User: The target is the bacterial probable GTP-binding protein EngB: MKISSARFMKSTTRPDDFPRDQRPEIAFCGRSNVGKSSLLNTLTNVRGLARTSSTPGRTQTINFFVINESMYFVDLPGYGYAKVSKTVRESWGPMIEDYLRNREQLNLAVMIVDSRMAPTDSDVMMKQWLDRCRIPTTVVLTKTDKISNNQLHQALRQGTQTLDTKEIIAFSAVTGAGKDAILARISAATTSDPTVRKTHL

The starting minibinder is: NVIEELLDELQAQIHEMVLDPGITLEQVLAHVKKYTEENKDKLGKKEKNYLFVMEDMAKEQNEQKKYYLAEKAKKELGQ

Backbone model:
């Protein structure tokens, strides 16, 4: 697919404030500051798009971007970092689980992991939530321009095994590697019949 | 697990430092290096990868420093 327009729509923490239309949704998730903003900006070719959704040190939100006036990219709040406040941490997990469990127009999750480190326990937990909710998931290893080919092969094997997935794409915001593969996967998810979601992958 | 706990702790420290307009990127990166060295026994052979990831994260948060400071100024002036 080609992205010809992308714009911020809204931020929210509440399901009753989600967009009420039936546009397909692609969710983006990962640890805080893992490179999710760089991925979103690279995919959309809109400099600073994720910047308008980011308010570090503020309430964690779910952020909606309108893509080609036809779908949403959904920026889920980053996990991790929240260990300093029990109240924030206790509300963060239920908010994400509520979205994953109840949002029927969610067609694909893009789960982001830094290629230089093994997936964390939080990454495993997120992947397990996605699997329990039967959300088709593509894992994206970021920063692959910073590792050797041998390290990349090791990271792909480790990600496949640790996250129990064979849907894994190497990506670099610096080189643009993997952009077209991710966009093709998104296109496939948004043009498929939602009722065959389990078998689509 | 131990490495995820170190990630969370250092990221929180970087975030606090970035919010201080008097702290430079050089000071943030020096803190990252010091923290990584202090925890090298827990990191083991993964110390170098941890350092590179956290240095990149610090640079990314520092580039967003202007947005942090702009939001803080709005709160102090109009909220």
């Amino acid at each position: 697919m080609k992205i010809s327009s992308a714009r911020f729509m809204k931020s929210t923490t509440r399901p009753d404030d989600f967009p009420r239309d039936q546009r397909p949704e692609i969710a983006f998730c990962g640890r805080s500051n893992v490179g999710k903003s760089s991925l979103l900006n690279t995919l959309t070719n809109v400099r600073g798009l994720a910047r308008t959704s980011s308010t570090p040190g503020r309430t964690q939100t779910i952020n909606f971007f309108v893509i080609n006036e036809s779908m949403y990219f959904v920026d889920l709040p980053g996990y991790g970092y929240a260990k300093v406040s029990k109240t924030v941490r206790e509300s963060w997990g239920p908010m994400i689980e509520d979205y994953l469990r109840n949002r029927e127009q969610l067609n694909l999750a893009v789960m982001i992991v830094d290629s230089r480190m093994a997936p964390t326990d939080s990454d495993v937990m997120m992947k397990q939530w996605l699997d329990r909710c039967r959300i088709p998931t593509t894992v994206v290893l970021t920063k692959t321009d910073k590792i050797s080919n041998n390290q990349l092969h090791q990271a792909l094997r480790q990600g496949t095994q640790t996250l129990d997935t064979k849907e894994i794409i190497a990506f670099s915001a610096v080189t643009g590697a993997g952009k077209d593969a991710i966009l093709a996967r998104i296109s496939a998810a948004t043009t498929s019949d939602p009722t065959v979601r389990k078998t689509h992958l | 697990n131990v490495i995820e706990e170190l990630l969370d702790e250092l990221q929180a420290q970087i975030h606090e430092m970035v919010l201080d307009p008097g702290i430079t990127l050089e000071q943030v990166l020096a803190h990252v290096k010091k923290y990584t060295e202090e925890n090298k026994d827990k990191l083991g052979k993964k110390e170098k990868n941890y350092l590179f990831v956290m240095e990149d994260m610090a640079k990314e948060q520092n580039e967003q420093k202007k947005y942090y400071l702009a939001e803080k100024a709005k709160k102090e002036l109009g909220q």

Where do they meet?

Model: All structures and binding outcomes here are predicted, not measured. The binder's helix 1 lies against the target's Arg31, Tyr81 and Thr120 to Ser122. Its helix 3 runs from the target's Arg116 and Met117, past Asn33, to Arg51 and Pro56.

User: The binder's Met57, in helix 3, rests against the target's Asn33. Does M57A reduce affinity?

Model: No, it raises predicted affinity, and this variant becomes the incumbent. Alanine only grazes Asn33, while the binder's Glu60 now meets it. Less bulk may let the helix settle better, despite lost polar bonds to the target's Arg51 and Arg58.

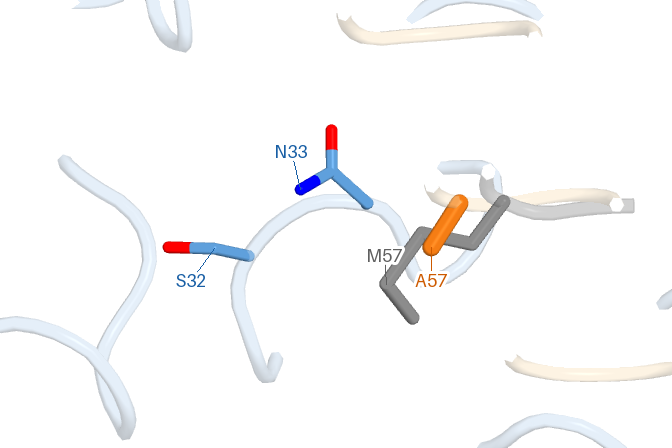
M57A, with the old side chain gray, the new orange, and target Ser32 and Asn33 blue. Only one of the repeated predictions is pictured each time, with dashes for its possible hydrogen bonds; some don't hold up in repeat predictions, and the text doesn't count them.

User: Further along helix 3, Gln64 touches the target's Arg51. What does Q64E do to affinity?

Model: It lowers predicted affinity sharply. No reliable binding arrangement emerges, so contacts cannot explain why an acid fares poorly beside an arginine.

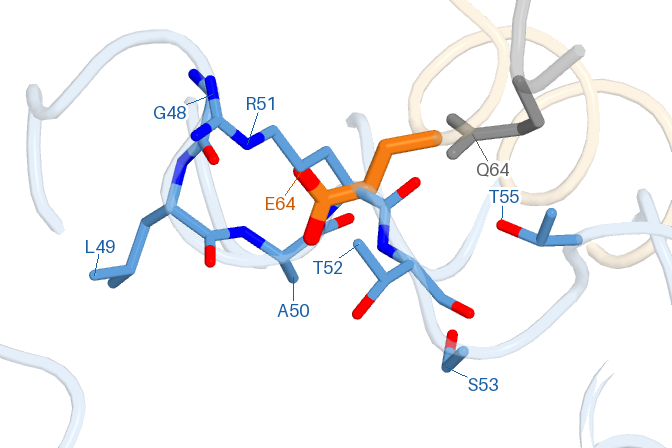
Q64E overlaid on the earlier pose, near target Arg51 and Thr52.

User: The binder's terminal Asn1 grazes the target's Asp121, and Leu19 in helix 1 touches the target's Pro56. Would switching to N1S/L19F improve our hit?

Model: No, a large setback is predicted, with the binder's placement uncertain. Phenylalanine may crowd the Pro56 loop, but the trial isolates neither replacement.

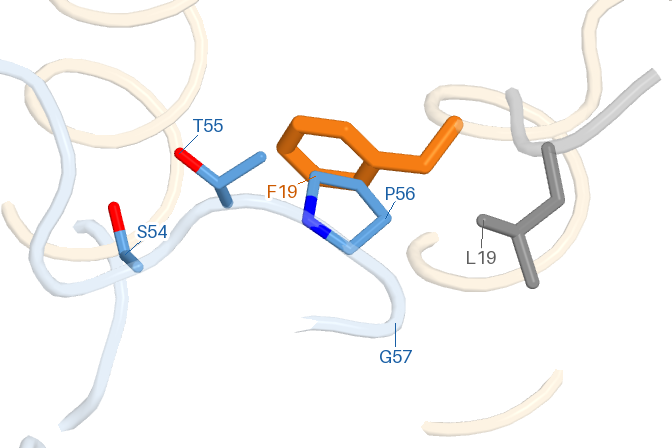
L19F overlaid on the earlier pose, near target Thr55 and Pro56.

User: The binder's Glu4 pairs with target Arg31 and hydrogen-bonds to Asp121 and Ser122, while its Val53 touches target Arg116 and Met117. Would dropping E4D/V53K mean missing a better binder?

Model: No, drop it; predicted binding declines steeply, leaving no dependable complex. Aspartate may fall short of its partners, or lysine may repel Arg116.

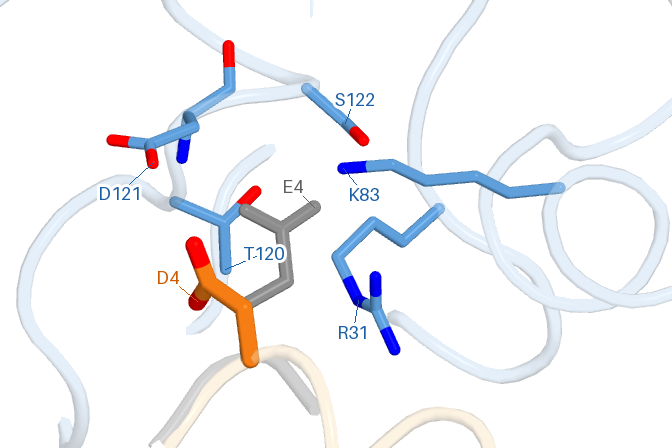
E4D overlaid on the earlier pose, near target Arg31, Asp121 and Ser122.

User: In helix 1, Ala12 brushes the target's Tyr81, and Val18 has no consistent target partner. What happens with A12D/V18M?

Model: Predicted affinity falls greatly, and the binding geometry is unresolved. Partly burying a charge beside Tyr81 could be costly, though the methionine may also contribute.

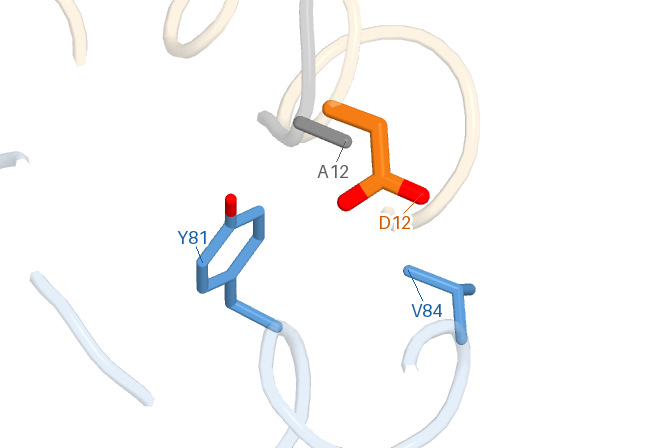
A12D overlaid on the earlier pose, near target Tyr81 and Val84.

User: The binder's Glu60 and Gln64 contact the target's Asn33 and Arg51, respectively. Does E60R/Q64R reduce affinity?

Model: Yes, it reduces computed affinity severely, with no trustworthy placement. Two long, positive side chains may be hard to accommodate near Arg51.

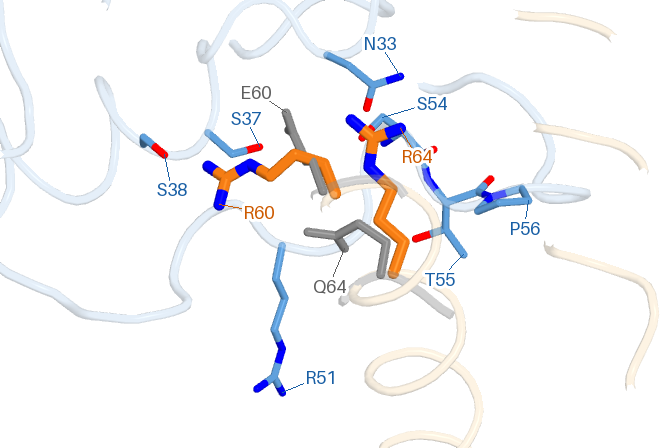
E60R/Q64R overlaid on the earlier pose, near target Asn33 and Arg51.

User: Asp56 in helix 3 forms salt bridges with the target's Arg116 and Lys143. What does D56E do?

Model: It lowers predicted affinity drastically, and no convincing complex forms. Since the charge is unchanged, the extra methylene probably carries the carboxylate out of position.

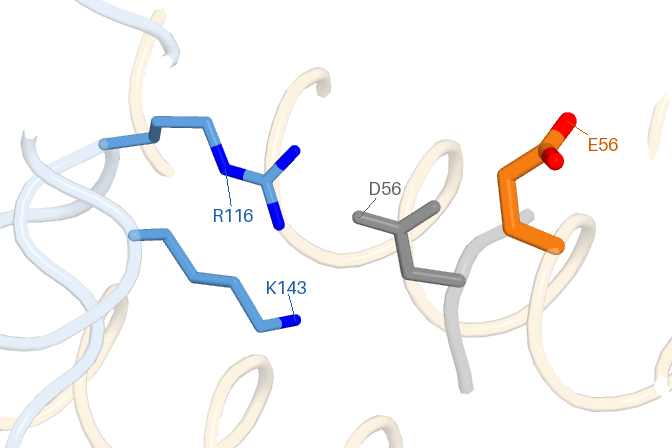
D56E overlaid on the earlier pose, near target Arg116 and Lys143.

User: Also in helix 3, Phe52 hardly reaches the target's Arg116, and Lys65 makes no lasting target contact. Would swapping the incumbent for F52S/K65M improve our hit?

Model: Yes, a large improvement is predicted, and both replacements carry forward. Ser52 hydrogen-bonds to Arg116 through side chain and backbone, and Met65 lies against the target's Pro56. The binder's Gln11 and Glu60 also gain hydrogen bonds to target Asn33. A small hydroxyl group suits arginine and a nonpolar chain suits proline's ring, so either replacement, or both, could be responsible.

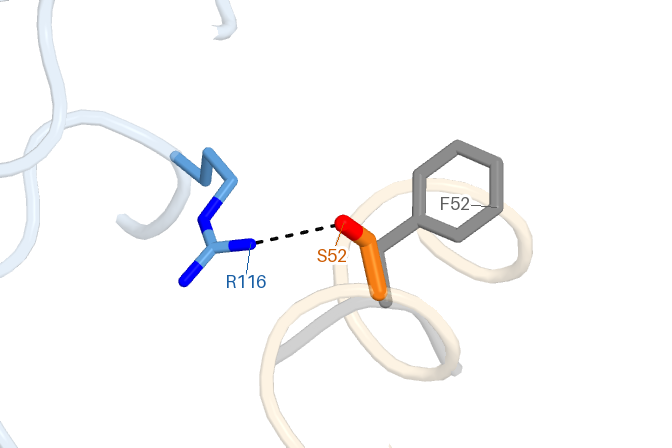
F52S beside target Arg116.

User: The binder's Asp8 pairs with target Arg31 and touches Tyr81, while its Lys72 has no regular target partner. I'm tempted to drop D8P/K72T. Would I miss a better binder?

Model: No, expected binding is far weaker, with no clear docking position. Proline removes the charge and probably distorts helix 1, although Thr72 is not tested separately.

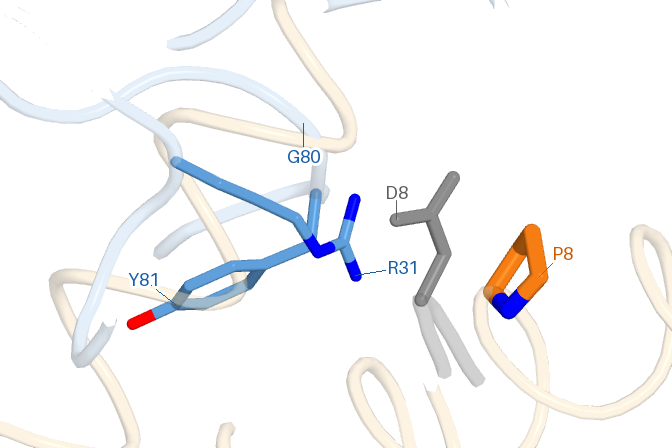
D8P overlaid on the earlier pose, near target Arg31 and Tyr81.

User: In helix 3, Tyr67 touches the target's Arg51, while Tyr68 contacts the target's Thr55 and hydrogen-bonds to Arg58. What happens with Y67Q/Y68W?

Model: Predicted affinity holds about steady, so the incumbent stays. Gln67 loses regular contact, and binder Glu60 loses its hydrogen bond to target Asn33. Trp68 spreads over the target's Thr55, Gly57 and Arg58, perhaps compensating.

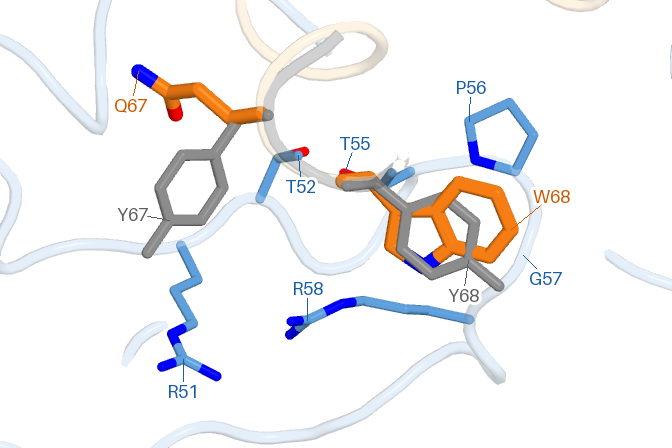
Y67Q/Y68W beside target Arg51, Thr55, Gly57 and Arg58.

User: The binder's Glu4 hydrogen-bonds to target Asp121 and Ser122, and its Gln11 to target Arg31, Ser32 and Asn33. Does E4D/Q11K reduce affinity?

Model: Yes, it reduces predicted affinity greatly. The shorter Asp4 loses Ser122. Lys11 keeps the Ser32 backbone bond but loses the others and puts positive charge near Arg31. Both replacements plausibly hurt.

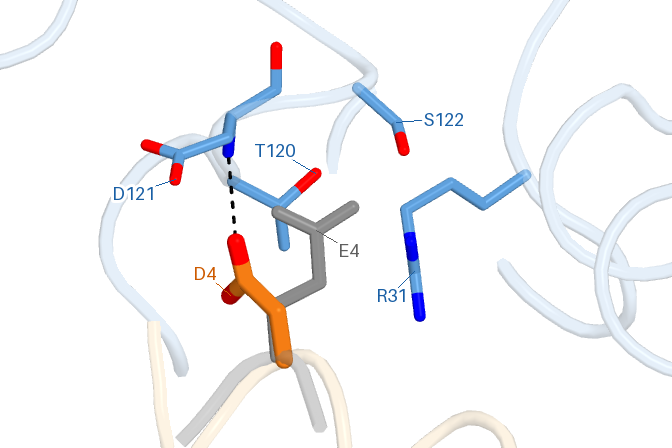
E4D beside target Arg31, Asp121 and Ser122.

User: His15 in helix 1 skims the target's Pro56 and Gly57, and binder Tyr68 engages target Thr55 and Arg58. What does H15D/Y68M do?

Model: It lowers modelled affinity. Asp15 sits against Pro56, but Met68 keeps only Thr55, and helix 3 loses some contact with target Asn33. Those losses may outweigh the new packing.

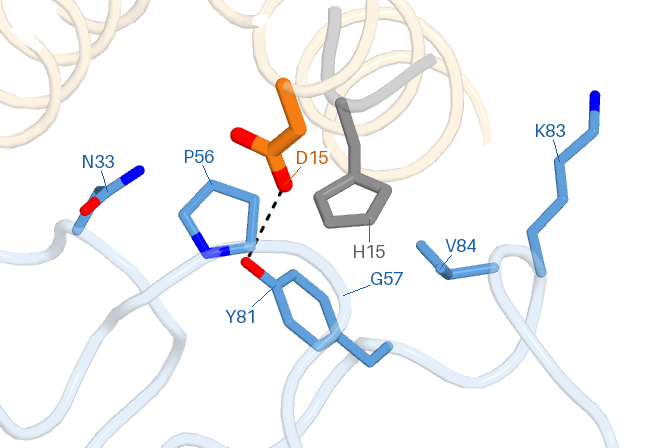
H15D beside target Pro56, Gly57 and Tyr81.

User: Leu7 in helix 1 leans on the target's Arg31, and the incumbent's His15 still only skims the Pro56 loop. Would L7M/H15Y improve our hit?

Model: Yes, an improvement is predicted, making this the incumbent. Met7 keeps the Arg31 contact, and Tyr15 reaches the target's Val84, though some contacts elsewhere lapse. A larger ring against nonpolar valine may help, but Met7 could share the credit.

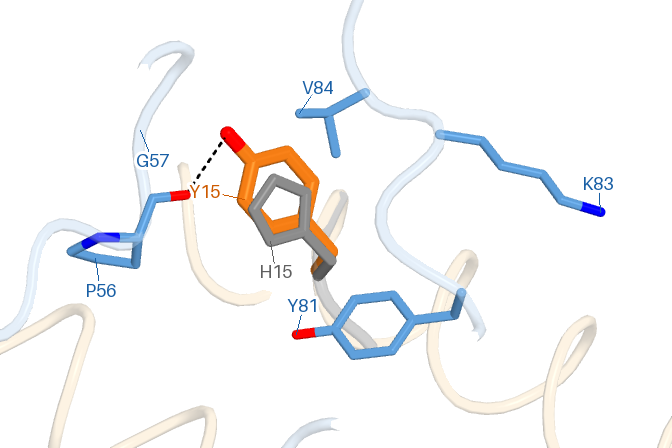
H15Y beside target Pro56, Tyr81 and Val84.

User: The binder's Glu4 still hydrogen-bonds to target Asp121 and Ser122, and its Glu60 to target Asn33. Would dropping E4D/E60Y mean missing a better binder?

Model: No, drop it; predicted binding declines sharply. Asp4 again loses Ser122, while Tyr60 touches Asn33 but hydrogen-bonds to target Ser54 instead. The binder's Gln11 and Tyr15 also lose contacts, suggesting that helix 1 shifts.

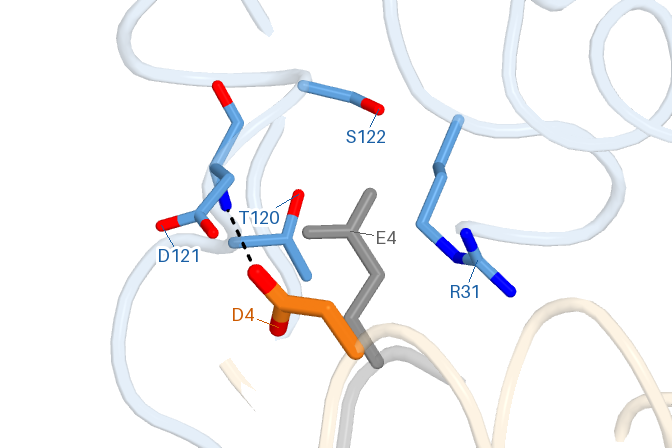
E4D beside target Thr120, Asp121 and Ser122.

User: Starting from those same Glu4 and Glu60 contacts, what happens with E4F/E60Q?

Model: Predicted affinity falls steeply, and the binder has no well-defined position. Phenylalanine's side chain cannot make glutamate's hydrogen bonds, a likely cost, though losing the charge at position 60 may matter too.

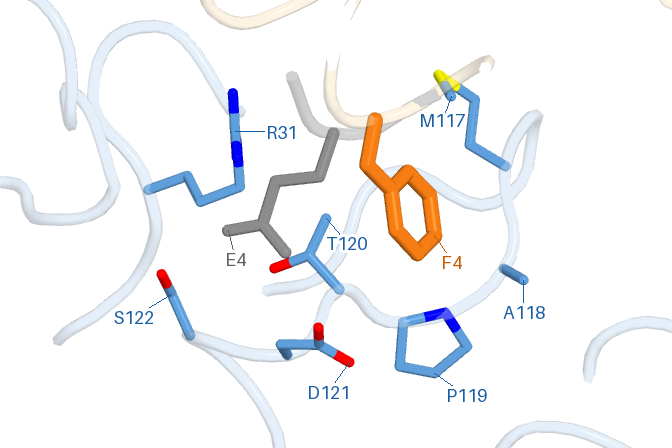
E4F overlaid on the earlier pose, near target Thr120, Asp121 and Ser122.

User: Which design ranks best overall?

Model: The one carrying L7M/H15Y/F52S/M57A/K65M, with a confidently modelled interface and far better predicted binding than the start: NVIEELMDELQAQIYEMVLDPGITLEQVLAHVKKYTEENKDKLGKKEKNYLSVMEDAAKEQNEQMKYYLAEKAKKELGQ

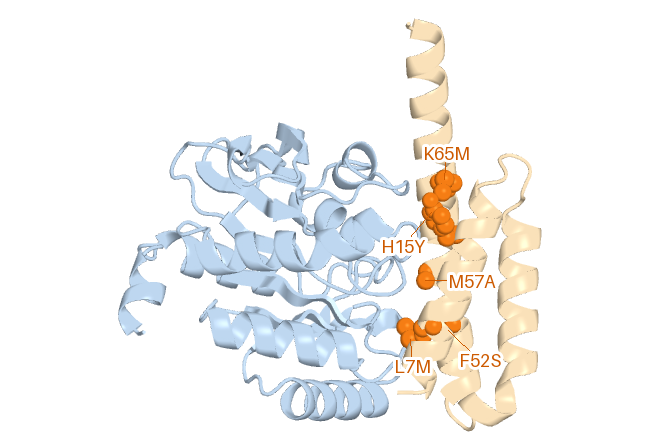
The final complex, with target pale blue, binder pale orange, and side chains that differ from the start as orange spheres.

User: What does this target want from a binder?

Model: On helix 1, the predictions favor Glu4 reaching the target's Asp121 backbone and Ser122, Asp8 pairing with target Arg31, and a neutral Gln11 hydrogen-bonding along target Arg31 to Asn33. Met7 and Tyr15 supply packing against target Arg31 and Val84.

On helix 3, they favor a small polar Ser52 and nonpolar Val53 at target Arg116, and a short acid, Asp56, between target Arg116 and Lys143. Around target Asn33, they prefer a small Ala57 with polar Glu60, Gln61 and Gln64. Met65 and an aromatic residue at 68 cover the target's Pro56 loop.

The clearest things to avoid are lengthening Asp56 and making Gln64 acidic, each predicted to be very costly alone. Paired replacements argue, less directly, against shortening Glu4, putting proline in helix 1, and placing positive charges beside the target's arginines.